A binder for bacterial holo-[acyl-carrier-protein] synthase faced a mixed chemical problem. The site combined oily and aromatic side chains, which favor being covered, with arginines, a lysine and acidic residues, which are costly to cover without a polar partner. The binder was a nanobody, and each variant of it was compared with the current lead, the best design up to that point. All structures and binding effects here were model predictions, so experiments might show something different.

Target sequence: MVVGVGIDICENDRISEMLGKYKERFLNRVFTPEEVSYCLKKKDPIPHLAARFAVKEAFIKALGMRRDLTISYRDVGLKGSEGKKDIHVTGKLAEMLETKTVSSVHFSISHARDYSNACVILERG

Starting nanobody: QVQLQESGGGLVQPGGSLRLSCAASGTISPRNDLGWYRQAPGKERELVASISSVDLTDYAESVEGRFTISRDNVKNTLYLQMNSLKPEDTAMYYCRDENTKSWGQGTQVTVSS

Modelled complex:
Amino acid sequence: MVVGVGIDICENDRISEMLGKYKERFLNRVFTPEEVSYCLKKKDPIPHLAARFAVKEAFIKALGMRRDLTISYRDVGLKGSEGKKDIHVTGKLAEMLETKTVSSVHFSISHARDYSNACVILERG
Amino acid sequence: QVQLQESGGGLVQPGGSLRLSCAASGTISPRNDLGWYRQAPGKERELVASISSVDLTDYAESVEGRFTISRDNVKNTLYLQMNSLKPEDTAMYYCRDENTKSWGQGTQVTVSS
Repeated sequence: MVVGVGIDICENDRISEMLGKYKERFLNRVFTPEEVSYCLKKKDPIPHLAARFAVKEAFIKALGMRRDLTISYRDVGLKGSEGKKDIHVTGKLAEMLETKTVSSVHFSISHARDYSNACVILERG
Repeated sequence: QVQLQESGGGLVQPGGSLRLSCAASGTISPRNDLGWYRQAPGKERELVASISSVDLTDYAESVEGRFTISRDNVKNTLYLQMNSLKPEDTAMYYCRDENTKSWGQGTQVTVSS
């Protein structure tokens, strides 16, 4: 049974602006070390960072959470390499998955020239 | 159309505290960058504090450690907690949505003994 659906569209330029203004503060606030390492190896890291940001936002929306709660964006992220990426959830967000009895988390990401997006589906049973 | 309205200003003694609020009519996107500005008579408007879409904050050197910017996305409200107020903090305070370039009308803060 689907118990949550979230979608997010992220402008690549907004990620570029935040990275330019905040540099390491932005990377360390939002992304796991693994996500940073993976994305910074790309010729153009921005769409990859934007896609991962969109995953985090889509996940939070799928849970039905407001951003005013004490949430770490680093508590949800992608792990793995091209073609074998998995969504990894820890901390407060993992506790919420247990509270909602979520058994499966599904995601998909896509890139366009100016935008990156993600969809997250939460299932029970 | 987003309209911004500041409140919480007033007269306070040096060392006192005030909390400014900026309410939005309409929906503020959680992805917007927001800021507090101030303008004293005869001076240019200056940035006091900013908060990014991911809650990274910056402060003017003159207010760092004394002022705290925050937001409540449920209430569509931006806050500025001002502690240890000094006469030099006397100004009209404005909130701004940095993405839409929208300004509020301002709220007066006066610090005098």

Residues are numbered sequentially along each chain, without an antibody numbering scheme, and every swap was made in the binder. At the start, most contacts came from the binder's CDR2 loop, which lay against a helical surface including the target's Y22, R25, F26 and R29. From CDR1, R31 hydrogen-bonded to the target's R14 and to the backbone of its I9.

## Variant 1: L56V and D58G

Following L56V and D58G, predicted binding to the target was reduced. In CDR2, L56 had rested against the target's Y22, R25, F26 and R29, while D58 formed a salt bridge with R25. Valine has less reach than leucine, and glycine has no side chain, so both contacts may have suffered. The model could not place this variant reliably, and the starting design remained the lead.

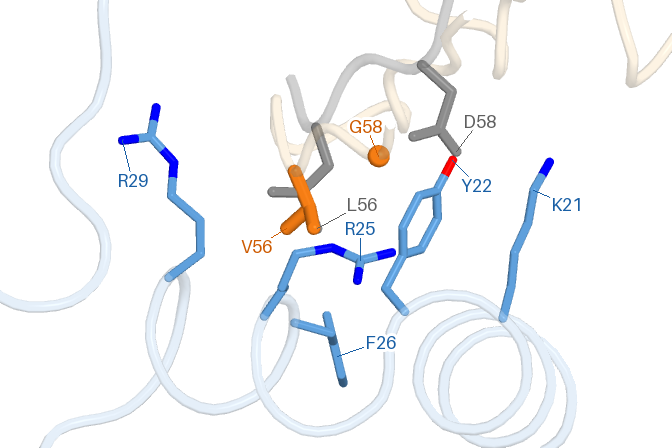
L56V and D58G near the target's Y22, R25, F26 and R29, with old side chains in gray, new ones in orange and target residues in blue. These views use one predicted model apiece and draw its polar contacts as dashes; some don't hold up in repeat predictions, and the text doesn't count them.

## Variant 2: D55E and L56I

The variant with D55E and L56I showed better predicted binding. In CDR2, D55 had only grazed the target's R29, whereas glutamate, one carbon longer, formed salt bridges with both R29 and R67. I56 kept the leucine's four neighbors.

The binder also shifted. Its R31 traded a backbone hydrogen bond to the target's R14 for a salt bridge with E11, and its D33 reached the target's K21 and Y22. The added charge pairs offered a plausible explanation, though neither swap was tested alone. Both were carried forward.

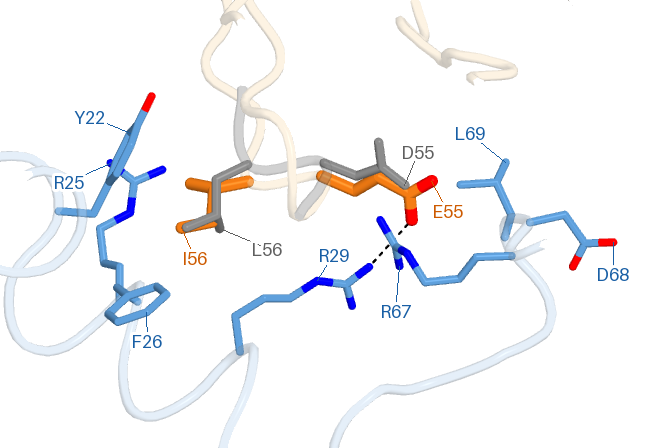
D55E and L56I among the target's Y22, R25, F26, R29 and R67.

## Variant 3: S52P and E55T

Per the model, S52P with E55T probably lowered affinity sharply. S52 had sat against the target's Y22, and E55 had bridged R29 and R67. Threonine lacks glutamate's charge and length, while proline restricts the backbone and could have distorted CDR2. No dependable complex emerged to distinguish these effects, and the lead stood.

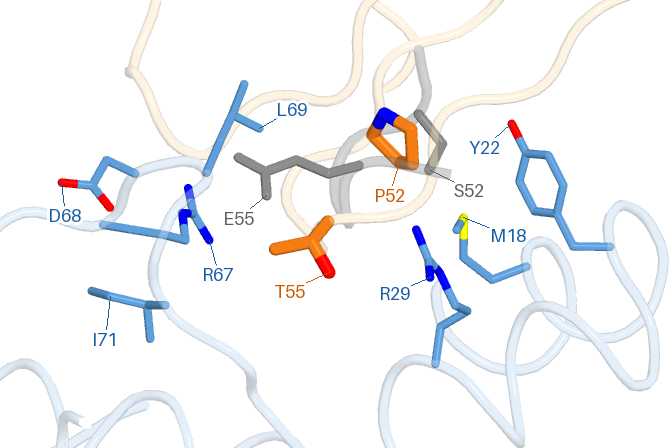
S52P and E55T near the target's Y22, R29 and R67.

## Variant 4: S53L and V54L

Following S53L and V54L, computed binding fell steeply. S53 had hydrogen-bonded to the target's R14, and V54 had nestled among the target's M18, V30, F53 and Y73, with its backbone bonded to R29. Leucine may have been too long for the valine's niche, but the variant's position was uncertain and the swaps could not be judged separately. Both were dropped.

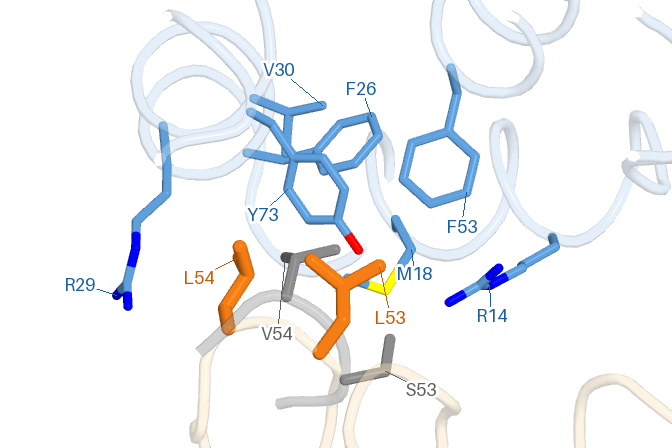
S53L and V54L beside the target's R14, M18, V30, F53 and Y73.

## Variant 5: D58E

The D58E variant showed poorer predicted binding. Glutamate formed a salt bridge with the target's R25, just as aspartate had, so the contacts did not explain the loss. A longer side chain may have paid more to hold still, or met the arginine at a less favorable angle. D58 was retained.

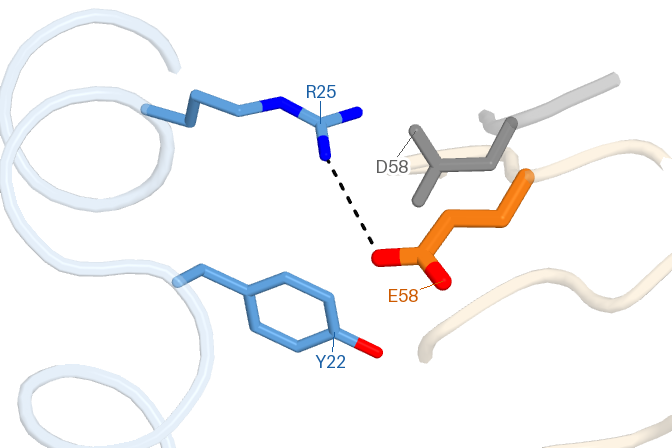
D58E next to the target's Y22 and R25.

## Variant 6: V54G and D58S

According to the model, V54G with D58S probably lowered affinity by a wide margin. Glycine removed the side chain that had touched the target's M18, V30, F53 and Y73, and serine removed the charge that had paired with R25. Losing both a hydrophobic anchor and a salt bridge could explain why no convincing arrangement was found. The lead was unchanged.

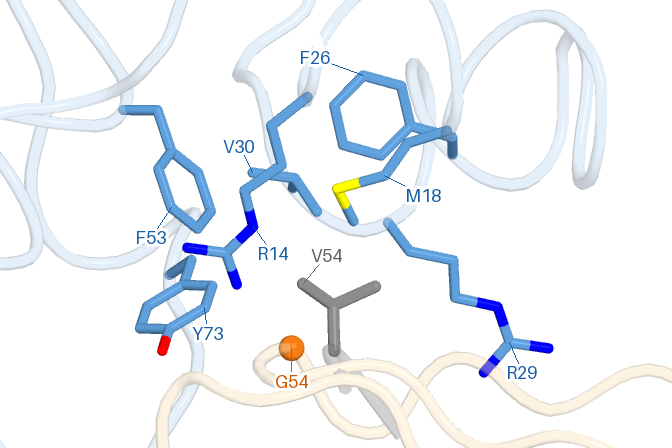
V54G amid the target's M18, V30, F53 and Y73.

## Variant 7: S53R and I56V

After S53R and I56V, predicted binding was greatly reduced. S53 had hydrogen-bonded to the target's R14, so arginine here risked putting two positive charges together. Valine also trimmed a carbon from the side chain lying against the target's Y22, R25, F26 and R29. Without a trustworthy model of the complex, both explanations stayed tentative, and neither swap was kept.

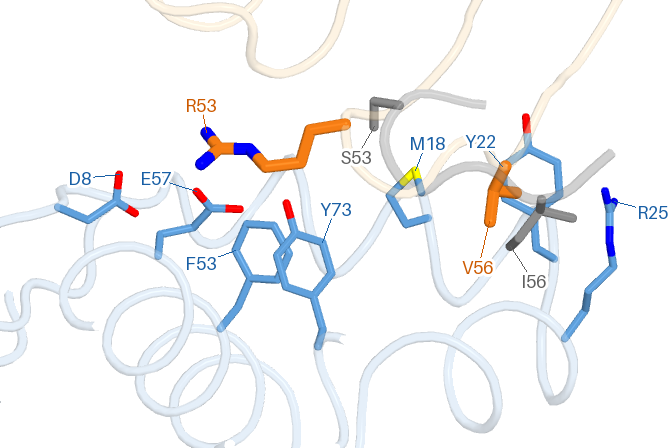
S53R and I56V near the target's M18, Y22, R25 and F53.

## Variant 8: R31D and D58Y

The variant carrying R31D and D58Y showed far poorer computed binding. In CDR1, R31 had formed a salt bridge with the target's E11, despite lying close to the positive R14. Aspartate reversed its charge, while tyrosine at 58 gave up the pairing with the target's R25. Two charge pairs were therefore at stake, and the model settled on no reliable placement. The lead stayed.

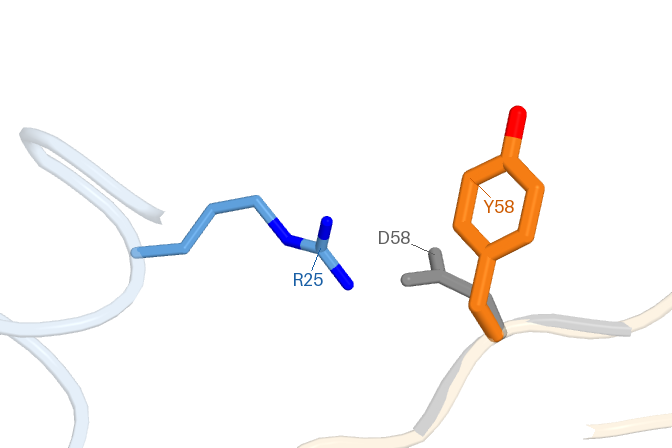
D58Y by the target's R25, with the variant laid onto the earlier design's pose.

## Variant 9: R31Y and I56L

Per the model, R31Y with I56L probably weakened affinity severely. Y31 hydrogen-bonded to the target's D8 and touched R14, F53 and E57, but the salt bridge with E11 was gone. L56 had the same neighbors as isoleucine.

The binder moved, bringing E55 against the target's L69 while separating D33 from the target's Y22 and V54 from its M18. The lost charge at 31 was a reasonable suspect, although the return to leucine may have contributed. Both swaps were discarded.

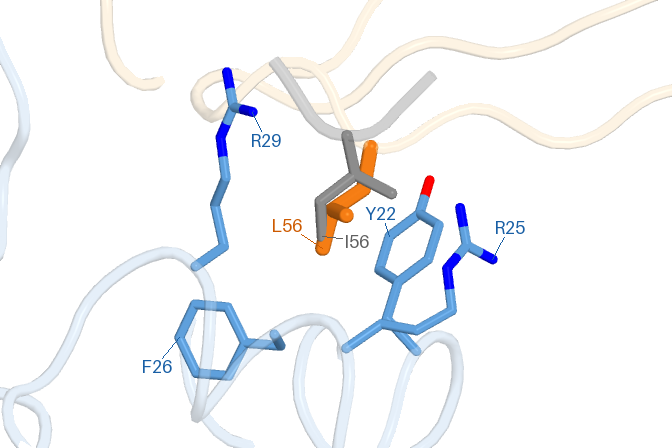
I56L against the target's Y22, R25, F26 and R29.

## Variant 10: S53F

Following S53F, predicted binding was enhanced. Serine's hydrogen bond to the target's R14 gave way to a ring that lay against the target's R14, M18 and F53. Methionine and phenylalanine are good partners for an aromatic ring, which probably covered nonpolar surface that serine had left open.

Nearby, the binder's R31 switched its salt bridge from the target's E11 to D8, regained its backbone bond to R14 and escaped the charge conflict with that arginine. The binder's D33 also paired with R14. As a lone swap, S53F earned the credit, though part of its effect may have been indirect. This became the current lead.

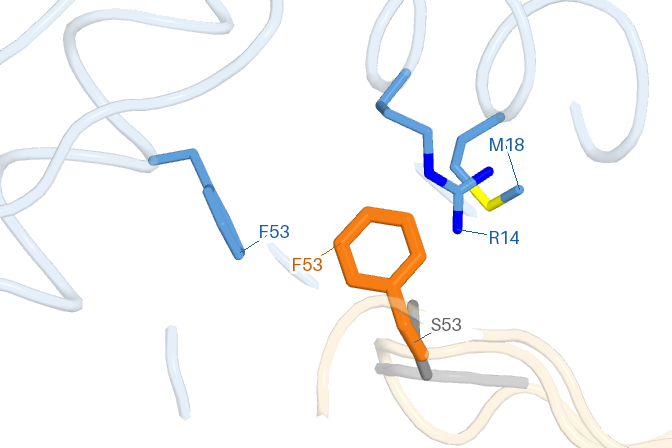
S53F beside the target's R14, M18 and F53.

## Variant 11: P30V and S52L

The P30V and S52L variant showed much poorer predicted binding. P30 had no consistent target contact in the current lead, but its rigid ring may have helped shape CDR1. S52 lay against the target's Y22, where leucine may have lacked room. The resulting complex was too uncertain to test either idea, and both swaps were left behind.

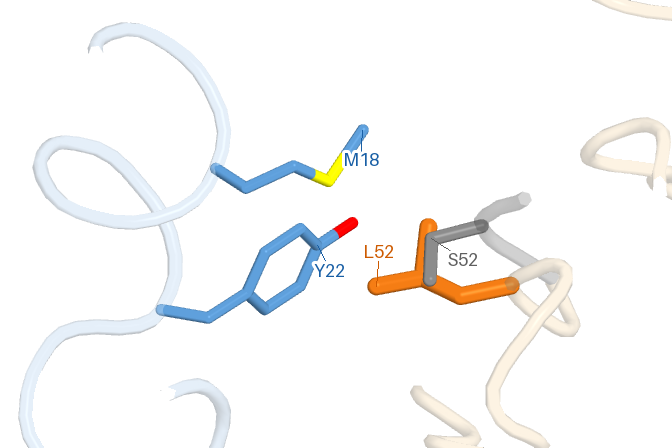
S52L near the target's M18 and Y22.

## Variant 12: D33I and N99R

In the model, D33I with N99R probably boosted affinity. D33 in CDR1 had paired with the target's R14 but sat close to the negative E17. Isoleucine instead leaned on the target's M18, K21 and Y22, which offer nonpolar surface, including the lysine's carbon chain.

In CDR3, N99 had only brushed the target's R14. Arginine formed salt bridges with E11 and E17, although it also lay against the like-charged R14. Elsewhere, R31 gained contact with the target's F53 and S52 with its M18, while the binder's F53 lost touch with R14. The pair seemingly matched the local chemistry better, and both swaps entered the lead with their individual shares unknown.

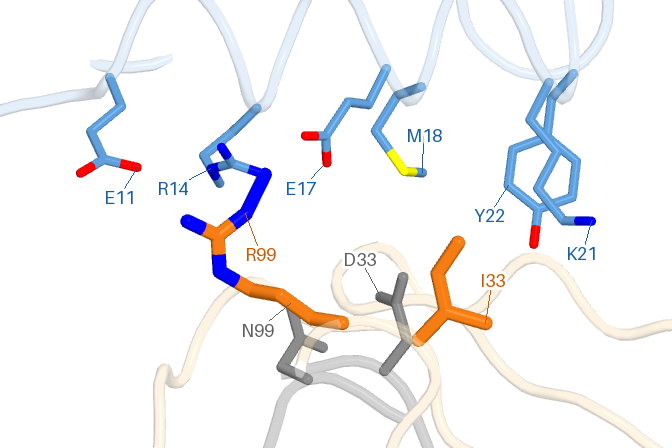
D33I and N99R among the target's E11, R14, E17, M18, K21 and Y22.

## Variant 13: D58N

Following D58N, computed binding was reduced. Asparagine is about the size of aspartate but neutral, and the salt bridge with the target's R25 became a hydrogen bond. Together with D58E, this suggested that the position favored both a negative charge and a short side chain. Aspartate stayed.

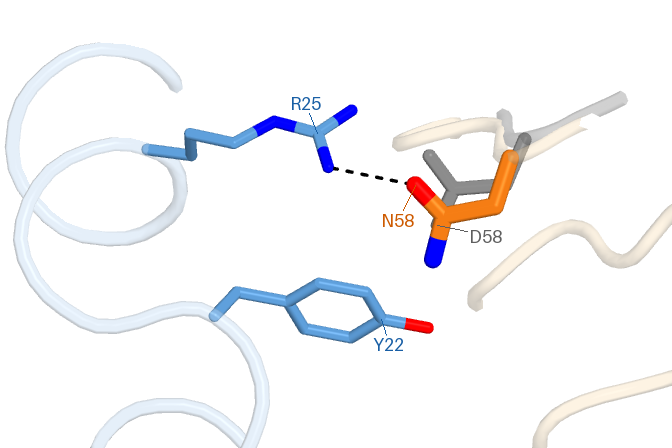
D58N next to the target's Y22 and R25.

## Variant 14: S52P and I56Y

The variant combining S52P and I56Y showed far poorer predicted binding. S52 had touched the target's M18 and Y22, and I56 had fitted against Y22, R25, F26 and R29. Proline may have strained the loop, or tyrosine may have overfilled the isoleucine's space. The model could not position the binder with confidence, and the lead held.

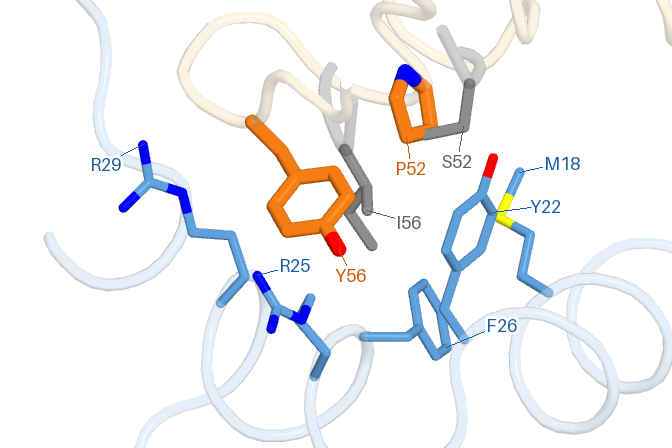
S52P and I56Y near the target's M18, Y22, R25, F26 and R29.

## Variant 15: R99K

Per the model, R99K probably left affinity about the same. Lysine kept the salt bridge with the target's E17 and lost the one with E11, but it also avoided the like-charged R14. The binder's N32 and F53 gained contacts with R14, and its framework D72 paired with the target's R66, while R31 lost contact with the target's F53. These changes may have roughly cancelled. R99 remained in the lead.

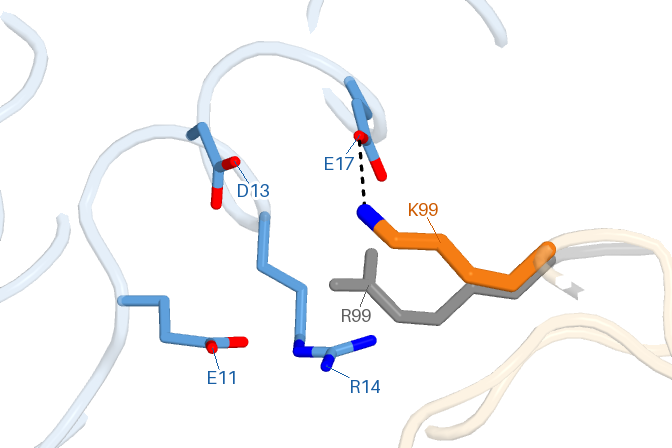
R99K by the target's E11, R14 and E17.

## Variant 16: V54Y and T57W

Following V54Y and T57W, predicted binding dropped markedly. V54 had been enclosed by the target's F26, V30, F53 and Y73, and the backbones of V54 and T57 had hydrogen-bonded to R29 and R25, respectively. Two bulky rings may have pushed CDR2 away from these close contacts, though no credible complex was available to show it. Neither swap was adopted.

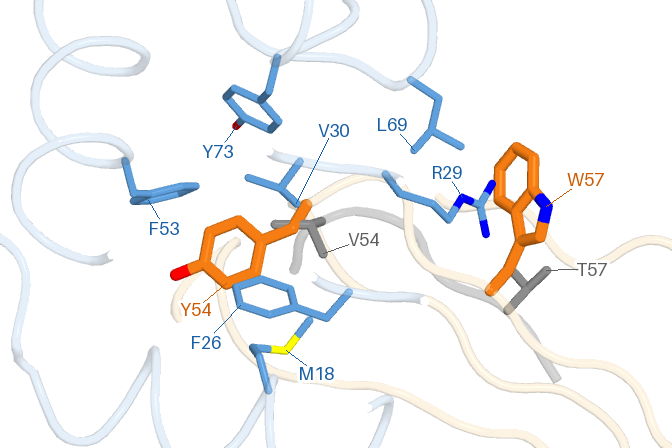
V54Y and T57W near the target's F26, R29, V30, F53 and Y73.

## Variant 17: R31K and F53V

The R31K and F53V variant showed much poorer computed binding. K31 kept the salt bridge with the target's D8 and touched C10, R14 and F53, but lacked arginine's hydrogen bond to the backbone of I9. V53 still met the target's M18 but no longer reached its F53.

The binder's N32 gained a hydrogen bond to R14, while S52, V54 and E55 lost contacts with the target's M18, F26 and R29, respectively. Even with the charge preserved, the pair appeared to loosen CDR2, and it was set aside.

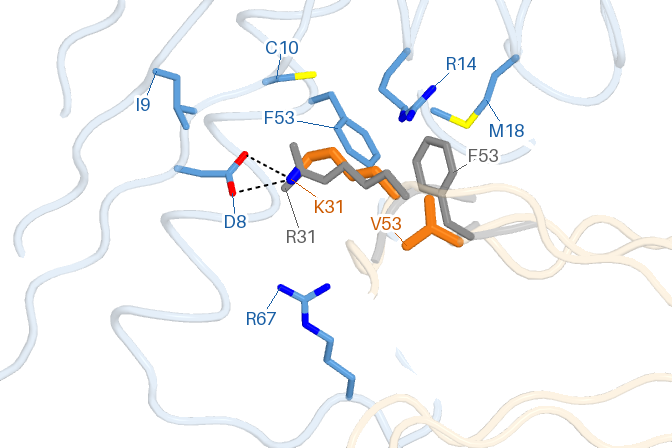
R31K and F53V among the target's D8, I9, C10, R14, M18 and F53.

## Variant 18: R31H and F53V

By the model's estimate, R31H with F53V probably lowered affinity greatly. Histidine, shorter than arginine and usually neutral, touched the target's R14 and F53 but bonded to neither D8 nor I9. V53 again reached only M18. The binder's S29 and N32 gained hydrogen bonds to the target's R14, but S52 left M18 and E55 lost both salt bridges. The new bonds apparently could not make up for these losses, and the lead was kept.

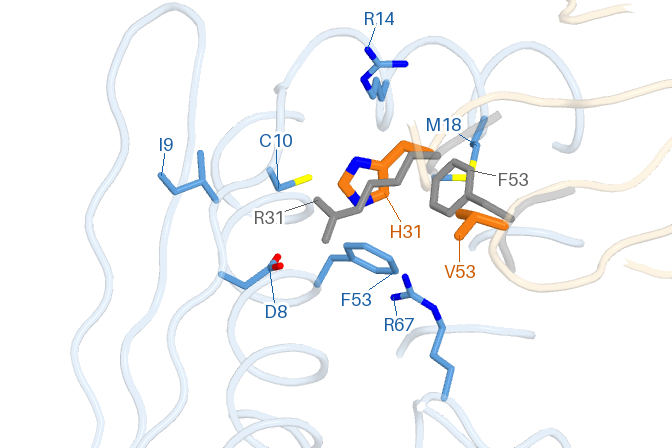
R31H and F53V beside the target's D8, I9, R14, M18 and F53.

## Variant 19: I33V and F53V

Following I33V and F53V, predicted binding was heavily reduced. I33 had covered the target's M18, K21 and Y22, and the binder's F53 had met the target's M18 and F53. Both swaps shrank side chains around the same methionine, and the binder could not be placed reliably. All three variants containing F53V fared much worse, which suggested that the ring mattered, although each carried a second swap. The lead was unchanged.

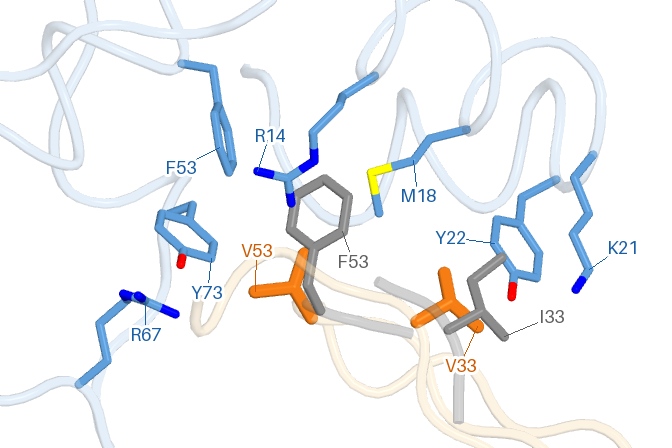
I33V and F53V near the target's M18, K21, Y22 and F53.

## What this target wanted from a binder

The best design overall was variant 12, which carried D33I, S53F, D55E, L56I and N99R. Its predicted binding was far better than that of the starting nanobody, and its interface was modelled with moderate confidence.

Final nanobody: QVQLQESGGGLVQPGGSLRLSCAASGTISPRNILGWYRQAPGKERELVASISFVEITDYAESVEGRFTISRDNVKNTLYLQMNSLKPEDTAMYYCRDERTKSWGQGTQVTVSS

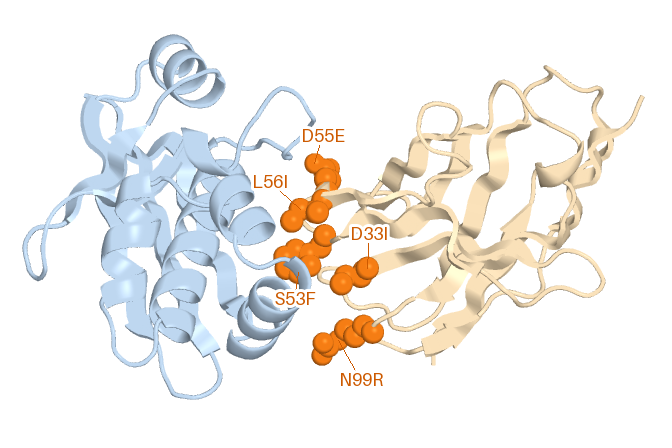
The whole final complex, with the target in pale blue, the binder in pale orange and the side chains that differ from the start as orange spheres.

The predictions favored a fitted hydrophobic center, mostly supplied by CDR2. It had an aromatic ring at binder position 53 against the target's M18 and F53, a compact valine at 54 among the target's F26, V30, F53 and Y73, and isoleucines at 33 and 56, both touching the target's Y22. A small serine at 52 and backbone hydrogen bonds from 54 and 57 completed the fit.

Around that center, they favored opposite charges of suitable length: glutamate at binder position 55 for the target's R29 and R67, and aspartate at 58 for its R25. Arginine at 31 served the target's D8 and the backbone of I9, and either arginine or lysine at 99 paired with its E17.

The predictions argued against lengthening or neutralizing D58. Less directly, since the evidence came from paired swaps, they also disfavored replacing R31, shrinking the hydrophobic side chains, putting proline or leucine at 52, and adding bulk at 54, 56 or 57.